Nanobody design against a Clostridium DUF1659 domain-containing protein

The starting design was a 123-residue nanobody (VHH) with no dependable predicted position on its target, a DUF1659 domain-containing protein from Clostridium. All structures here were computed, and every outcome was judged from those modelled interfaces rather than measured.

Target sequence (possibly one domain of the protein): MAANATKFQTTMQLVYTTGKGGNGKDISKTIKFSKVDLSASDDNIYVVGNALASLMSVTVTAIEKVDYSKVLNQ

Starting nanobody: QVQLVESGGGLVQAGGSLRLSCAASGAISSFIIMTWFRQAPGKEREFVAAVSNRGGRTTYLPSVKGRFTISRDNAKNTVYLQMSSLKPEDTAVYYCGGIRPLGSDLSEAETYWGQGTQVTVSS

Backbone model:
Amino acid sequence: MAANATKFQTTMQLVYTTGKGGNGKDISKTIKFSKVDLSASDDNIYVVGNALASLMSVTVTAIEKVDYSKVLNQ
Amino acid sequence: QVQLVESGGGLVQAGGSLRLSCAASGAISSFIIMTWFRQAPGKEREFVAAVSNRGGRTTYLPSVKGRFTISRDNAKNTVYLQMSSLKPEDTAVYYCGGIRPLGSDLSEAETYWGQGTQVTVSS
């Protein structure tokens, strides 16, 4: 009952499409941005993610925040 | 490793102008995006502006659009933020940032930050 998660890393990921596959479905790719500030708000990540998508001229289907945590028995 | 150093901050009266500079210790042509963020006391860091690798595309925080202009000069390894029509609400520490791909395929990128320069807009 004493396990706790402690966040140690956050990444932001843009999921975007680059075209159609042989079956007519979109080809999806992801770019990962490491070393994001651990305290970054979801709103700030959303604003930055959309700014990046606009500058890269890609169709973004998702902006993802991925937190990495250690789970330790305390 | 590339270091980013901001300069050009200071005290200015409302309605005034400042030009911030961000000098890089290495080639900024490897950065796909250069940015400016700001942080007022007691607030989180806020996006202000970004510019693409070759400077052809820009995006801005809506409250500064039309007043601020971001640019980059890859030959001088410098990013600029021209600020005009400054308001007291623009008072903050301004941070230069950049995004550099870790490989040729853009599957992963790193973010870089400078130390910040203070801008204070008085009434």
């Amino acid at each position: 009952m004493a396990a706790n998660a402690t966040k140690f890393q956050t990444t932001m990921q843009l999921v975007y499409t680059t075209g159609k596959g042989g079956n007519g479905k979109d080809i999806s790719k992801t770019i990962k941005f490491s070393k994001v500030d651990l305290s970054a708000s979801d709103d700030n990540i959303y604003v930055v993610g959309n700014a990046l998508a606009s500058l890269m001229s890609v169709t973004v289907t998702a902006i993802e925040k991925v937190d990495y945590s250690k789970v330790l028995n305390q | 490793q590339v270091q980013l150093v901001e300069s050009g901050g200071g005290l200015v009266q409302a309605g005034g102008s400042l030009r911030l500079s961000c000098a890089a210790s290495g080639a900024i042509s490897s950065f796909i995006i250069m940015t400016w963020f700001r942080q007022a006391p007691g607030k989180e860091r806020e996006f202000v502006a970004a510019v693409s690798n070759r400077g052809g595309r820009t995006t801005y925080l809506p409250s500064v659009k039309g007043r601020f202009t971001i640019s980059r000069d890859n030959a001088k390894n410098t990013v600029y933020l021209q600020m005009s029509s400054l308001k007291p609400e623009d008072t903050a520490v301004y941070y230069c940032g950049g995004i550099r791909p870790l490989g040729s395929d853009l599957s992963e990128a790193e973010t870089y930050w400078g130390q910040g320069t203070q801008v204070t807009v008085s009434s």

Residues are numbered sequentially along each chain, not by an antibody scheme. Each step edited the nanobody and was compared with the incumbent, the best design up to that point.

Step 1 was S52R/L106G, which improved predicted affinity for the target. The nanobody now settled into a defined position. In CDR2, R52 lay against the target's helical L55 and hydrogen-bonded to its backbone, while G106 in CDR3 only grazed the target's I31. Arginine offers reach and hydrogen-bond donors that serine cannot match, and glycine may have freed the loop, but their contributions could not be separated. Both were carried forward.

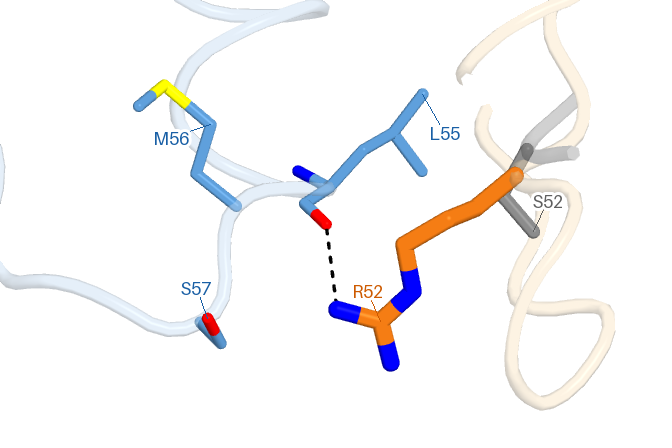
S52R beside the target's L55, M56 and S57, with the old side chain in gray, the new one in orange and target residues in blue. Each close-up shows one of several predicted models, with close polar atoms joined by dashes; the description keeps to bonds found in a majority of the models.

Step 2 tried I33T/E108D. Relative to the incumbent, modelled affinity was sharply lowered, and the nanobody could no longer be placed reliably. I33 in CDR1 had rested on the target's helical L52 and L55, and E108 in CDR3 had lain along the target's K32. Threonine puts a hydroxyl against those leucines and aspartate shortens the acidic side chain, so either could have contributed. The pair was dropped.

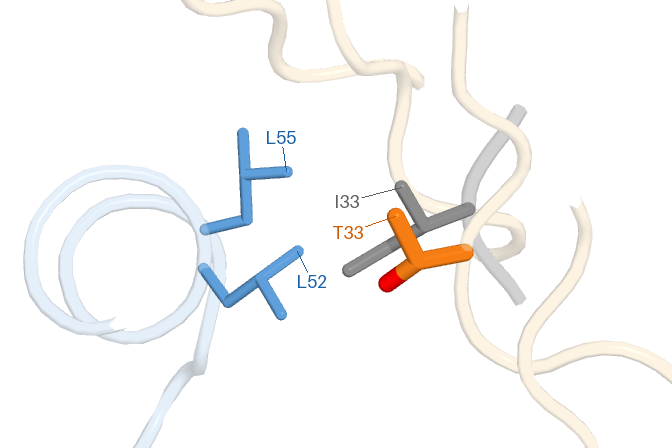
I33T with the target's L52 and L55.

Step 3 brought I33M/R52Y, after which predicted affinity stood far below the incumbent's. No clear binding arrangement remained. Methionine is hydrophobic but more flexible than the isoleucine that had fitted against the target's L52 and L55, and a stiff tyrosine ring may have been unable to reproduce arginine's bond to the L55 backbone. Neither edit was kept.

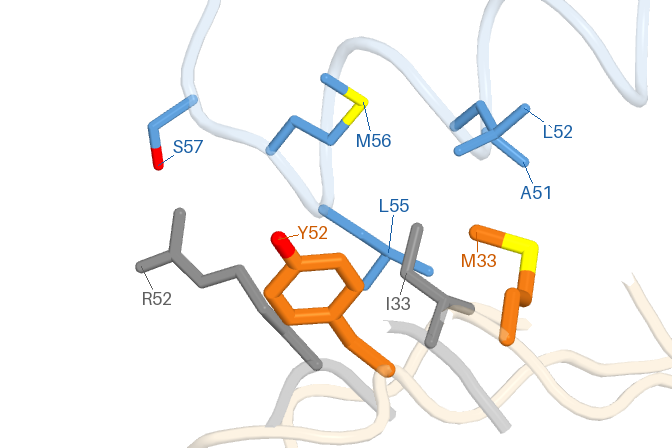
I33M and R52Y with the target's A51, L52, L55, M56 and S57.

In step 4, R52V/I99V resulted in a loss of predicted binding. The model gave no trustworthy placement, and the incumbent stayed. I99 in CDR3 had touched both F33 on the target's strand and L52 on its helix. Valine may have been too short to span that gap, and at binder position 52 it had no side-chain donor to offer the target's L55.

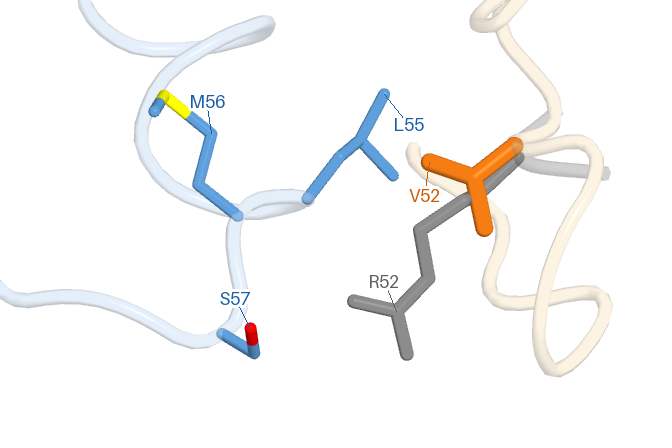
R52V with the target's L55, M56 and S57.

Step 5 made R52P/S107N. Next to the incumbent, this variant was predicted to bind much worse, and it was discarded with its position unresolved. Proline removed the arginine side chain that met the target's L55 and would also constrain CDR2. S107 in CDR3 had bonded to the target's K32 through the main chain, which asparagine could in principle still do. That made proline the likelier cause, though it was not tested alone.

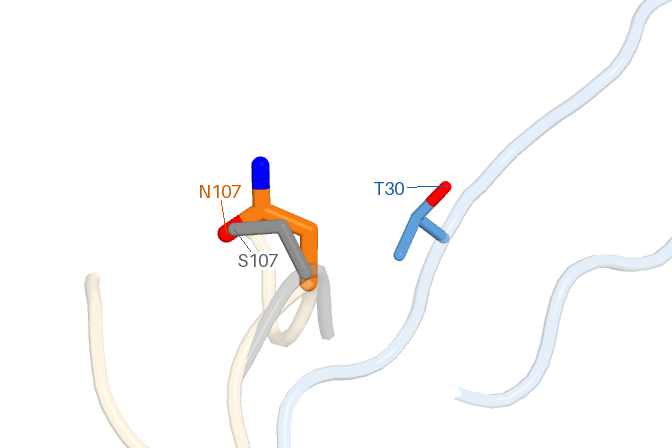
S107N with the target's T30.

Step 6 was T111V, which left predicted affinity about as it was. T111 in CDR3 had hydrogen-bonded to the backbone of the target's S34, whereas valine, similar in shape but lacking the hydroxyl, merely brushed the target's F33. The binder's I33 also lost contact with the target's L52. Threonine's bond therefore seemed to be worth little, but with nothing gained T111 was retained.

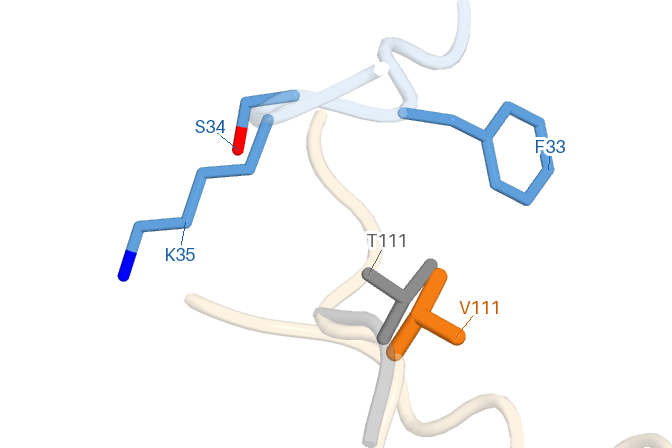
T111V with the target's F33, S34 and K35.

Step 7 tried R52K/T59I. Computed affinity was lowered relative to the incumbent, and the docking became uncertain. Lysine keeps the positive charge but lacks the broad guanidinium group with which arginine could reach the target's L55 backbone. T59 in CDR2 had sat against the target's A51 and L55, where isoleucine would suit the chemistry but need more room. The cause stayed ambiguous, and both edits were dropped.

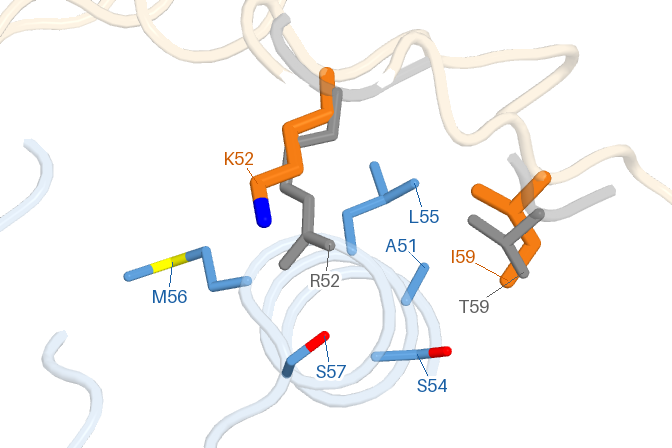
T59I and R52K with the target's A51, S54, L55, M56 and S57.

Step 8 brought S107F, after which modelled affinity stood below the incumbent's. The nanobody lost its defined position, and the edit was rejected. Serine's link to the target's K32 had been between backbones, so the contacts did not directly explain the result. A bulky, rigid ring may have been hard to accommodate while CDR3 lay along the target's strand.

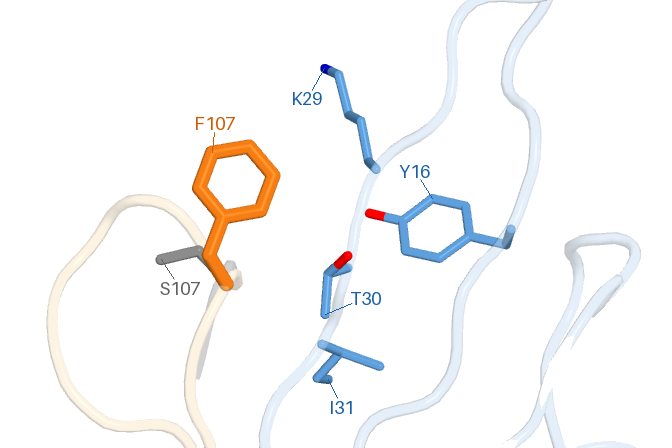
S107F with the target's Y16, K29, T30 and I31.

In step 9, T58K/G106D resulted in essentially no change in predicted binding. K58 in CDR2 skimmed the target's L55 as threonine had. D106 made glancing contact with the target's Y16 and T30 as well as the I31 that glycine had grazed. Neither new charge found a partner, suggesting that both positions lay at the rim of the interface. The incumbent stood.

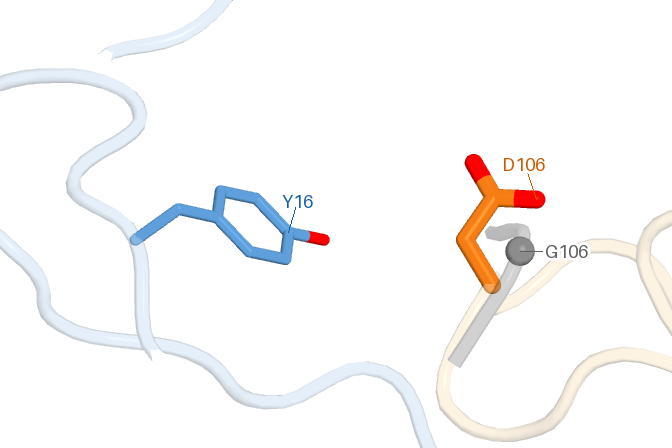
G106D with the target's Y16.

Step 10 made R52F. Next to the incumbent, this variant was expected to bind far worse, and it had no credible placement. This edit isolated the position: phenylalanine could offer the target's L55 a hydrophobic surface, but not arginine's hydrogen bond or flexibility. In this incumbent, hydrophobic bulk was evidently no substitute, and R52 was kept.

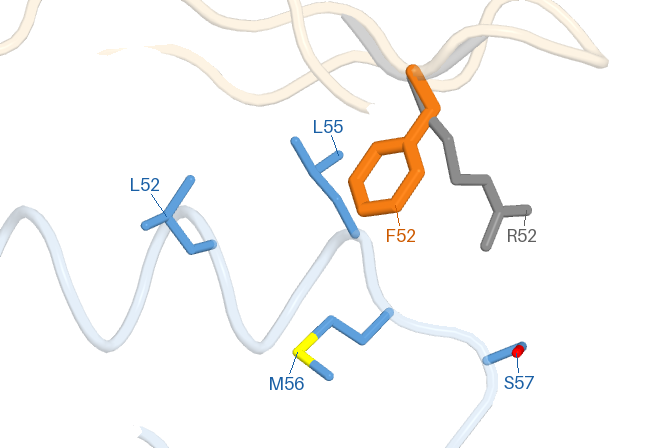
R52F, with the variant laid onto the earlier design's pose, beside the target's L52, L55, M56 and S57.

Step 11 was A50M/G106D, which weakened predicted affinity. The complex became ill-defined, and the pair was set aside. A50 in CDR2 had only just reached the target's L55, as G106 had the target's I31. Since D106 had been tolerated alongside K58, suspicion fell on methionine, which may have crowded the space next to the target's helix.

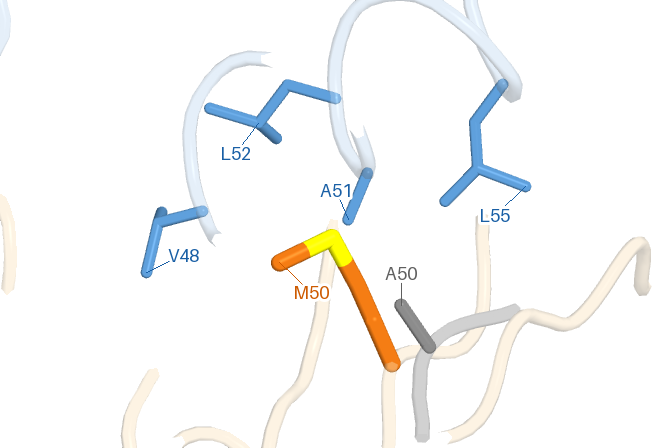
A50M with the target's V48, A51, L52 and L55.

Step 12 tried A50P/A109G. Relative to the incumbent, predicted affinity was greatly lowered, with no stable placement, so neither edit survived. A109 in CDR3 had nestled against the target's I31 and F33 while pairing its backbone with K32. Glycine removes that methyl group and loosens the chain. Proline, replacing an alanine only lightly in touch with the target's L55, could separately have distorted the base of CDR2.

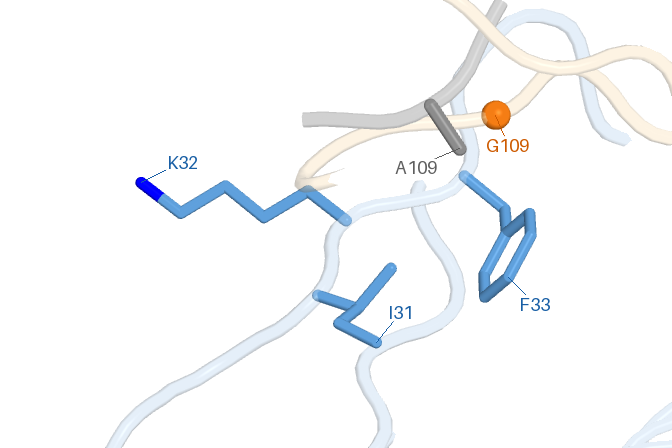
A109G with the target's I31, K32 and F33.

Step 13 brought S107Q, after which computed affinity stood roughly level with the incumbent's. Glutamine preserved serine's main-chain hydrogen bond to the target's K32 and added nothing. Taken with S107F, this suggested that the position could hold a longer, flexible polar side chain more easily than an aromatic ring. S107 remained.

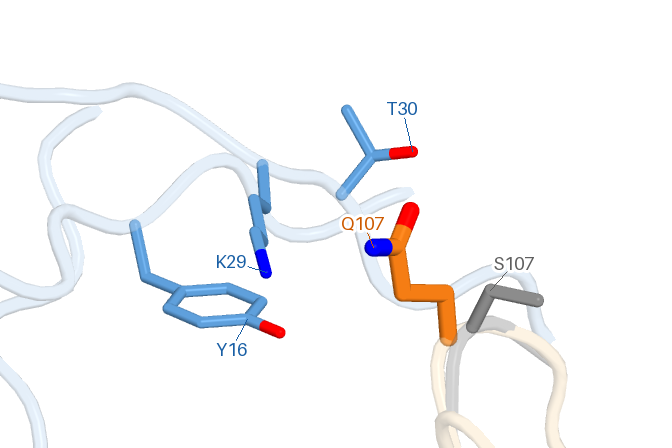
S107Q with the target's Y16, K29 and T30.

In step 14, I33T/E108L resulted in a large loss of predicted binding. The nanobody again had no assured position, and the incumbent was unchanged. Leucine removed the negative charge beside the target's K32, while threonine weakened the hydrophobic surface facing the target's L52 and L55. I33T was common to this step and step 2, which hinted that isoleucine mattered, although E108 had been replaced both times.

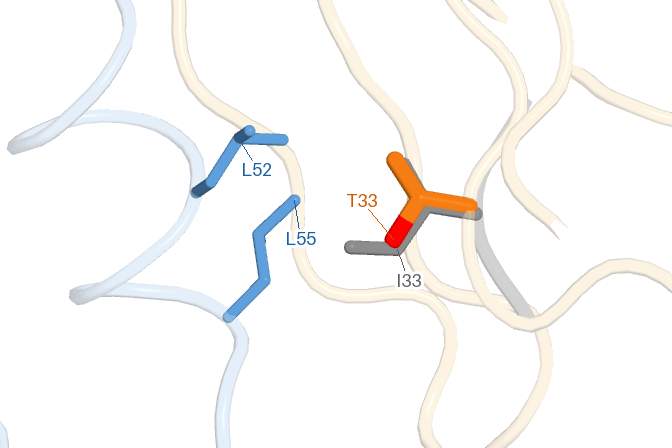
I33T with the target's L52 and L55.

Step 15 made I99S/S107P. Next to the incumbent, this variant was modelled as binding worse, and it was dropped without a settled orientation. Serine is small and polar where isoleucine had covered the target's F33 and L52. Proline restricts the backbone and lacks an amide hydrogen, which could have upset the pairing of position 107 with the target's K32.

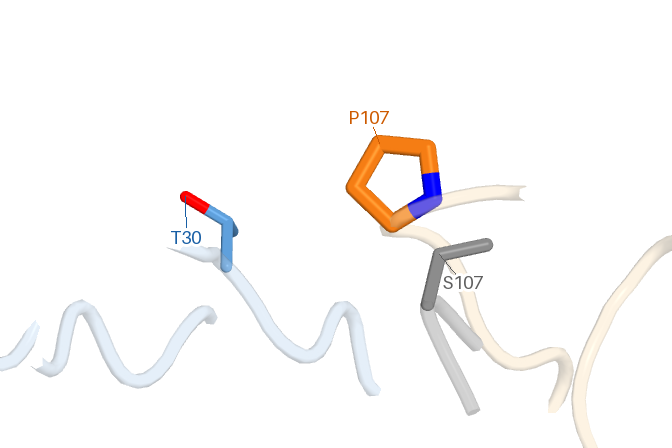
S107P with the target's T30.

Step 16 was T111W, which improved predicted affinity. Where threonine had bonded to the backbone of the target's S34, tryptophan paired with S34 main chain to main chain and lay against the target's loop residues K35 and V36. The binder's A109 also gained hydrogen bonds with S34, and its R57 in CDR2 gained one with the target's S57. The large indole probably covered surface that threonine and valine could not reach, steadying CDR3 along the strand. This became the incumbent.

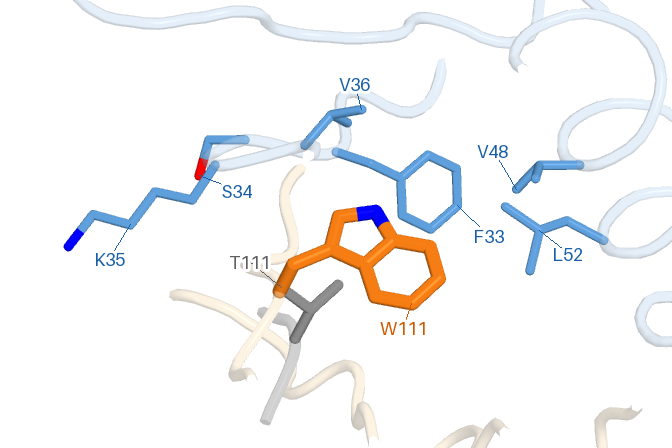
T111W with the target's F33, S34, K35, V36, V48 and L52.

Step 17 tried N53I/A109Y. Relative to the incumbent, predicted affinity was raised. Y109 kept alanine's backbone bonds to the target's K32 and S34, and extended its side-chain contact from F33 to I31 and M56. The binder's I32 in CDR1 also came to rest on M56, while R52 lost its bond to the target's L55. Position 53 in CDR2 had no lasting target contact before or after, so the tyrosine ring was the likelier source of the gain, though this was not isolated. Both edits were carried forward.

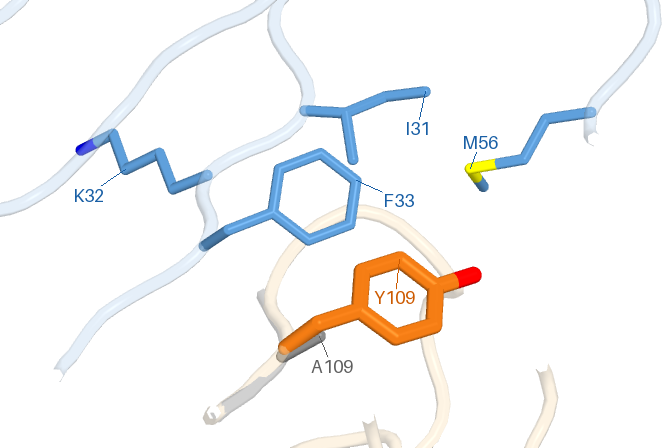
A109Y with the target's I31, K32, F33 and M56.

Step 18 brought T58V/I99K, after which predicted affinity stood far below the incumbent's. The placement became unreliable, and both edits were rejected. T58 had been only marginally in contact with the target's L55, and valine is close to it in shape. Lysine at position 99 would put a charge against the target's hydrophobic F33 and L52, the more plausible cause.

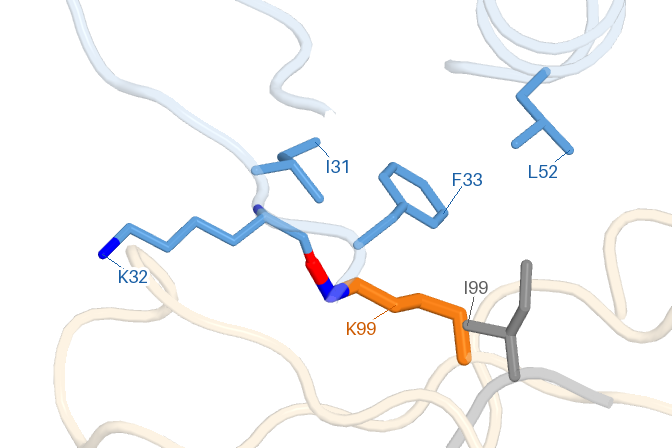
I99K with the target's I31, K32, F33 and L52.

The best design overall came from step 17 and carried S52R/N53I/L106G/A109Y/T111W. It was predicted to bind far better than the starting design, with moderate confidence in the modelled interface.

Final nanobody: QVQLVESGGGLVQAGGSLRLSCAASGAISSFIIMTWFRQAPGKEREFVAAVRIRGGRTTYLPSVKGRFTISRDNAKNTVYLQMSSLKPEDTAVYYCGGIRPLGSDGSEYEWYWGQGTQVTVSS

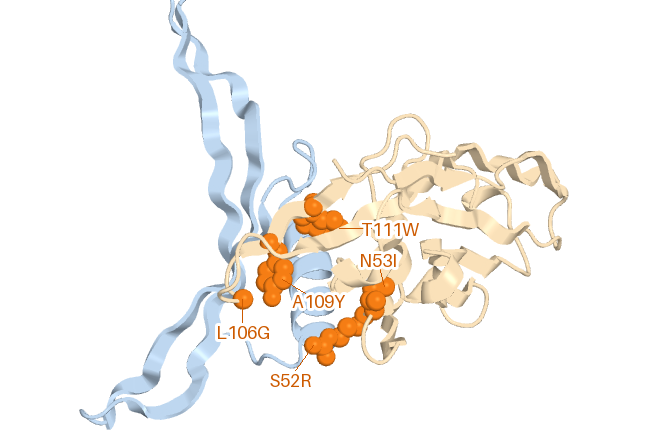
The whole final complex, with the target in pale blue, the binder in pale orange and the side chains that differ from the start as orange spheres.

On this target, the predictions favored a CDR3 that ran along the strand, with binder positions 107, 109 and 111 pairing their backbones with the target's K32 and S34. They favored large aromatics at two of these: W111 against the target's K35, V36 and V48, and Y109 against its I31, F33 and M56. Serine or glutamine served at 107. The binder's I32, I33 and I99 covered the hydrophobic patch formed by the target's F33, L52, L55 and M56, with T59 and R57 further along the helix.

Other parts of the modelled interface were never edited. The binder's framework residues F37 and F47 met the target's helix around V48, R45 and E110 formed salt bridges with the target's D37 and K35 respectively, E44 bonded to the target's S41 and N44, and W113 to the backbone of its K35.

The predictions favored keeping arginine at binder position 52, since every variant replacing it fared worse, although its hydrogen bond was absent from the final model. They argued against phenylalanine at 52 or 107. More tentatively, because those edits came in pairs, they argued against smaller, polar or charged replacements for I33 and I99, methionine at 33 or 50, glycine at 109, changes to E108, and proline at 50, 52 or 107.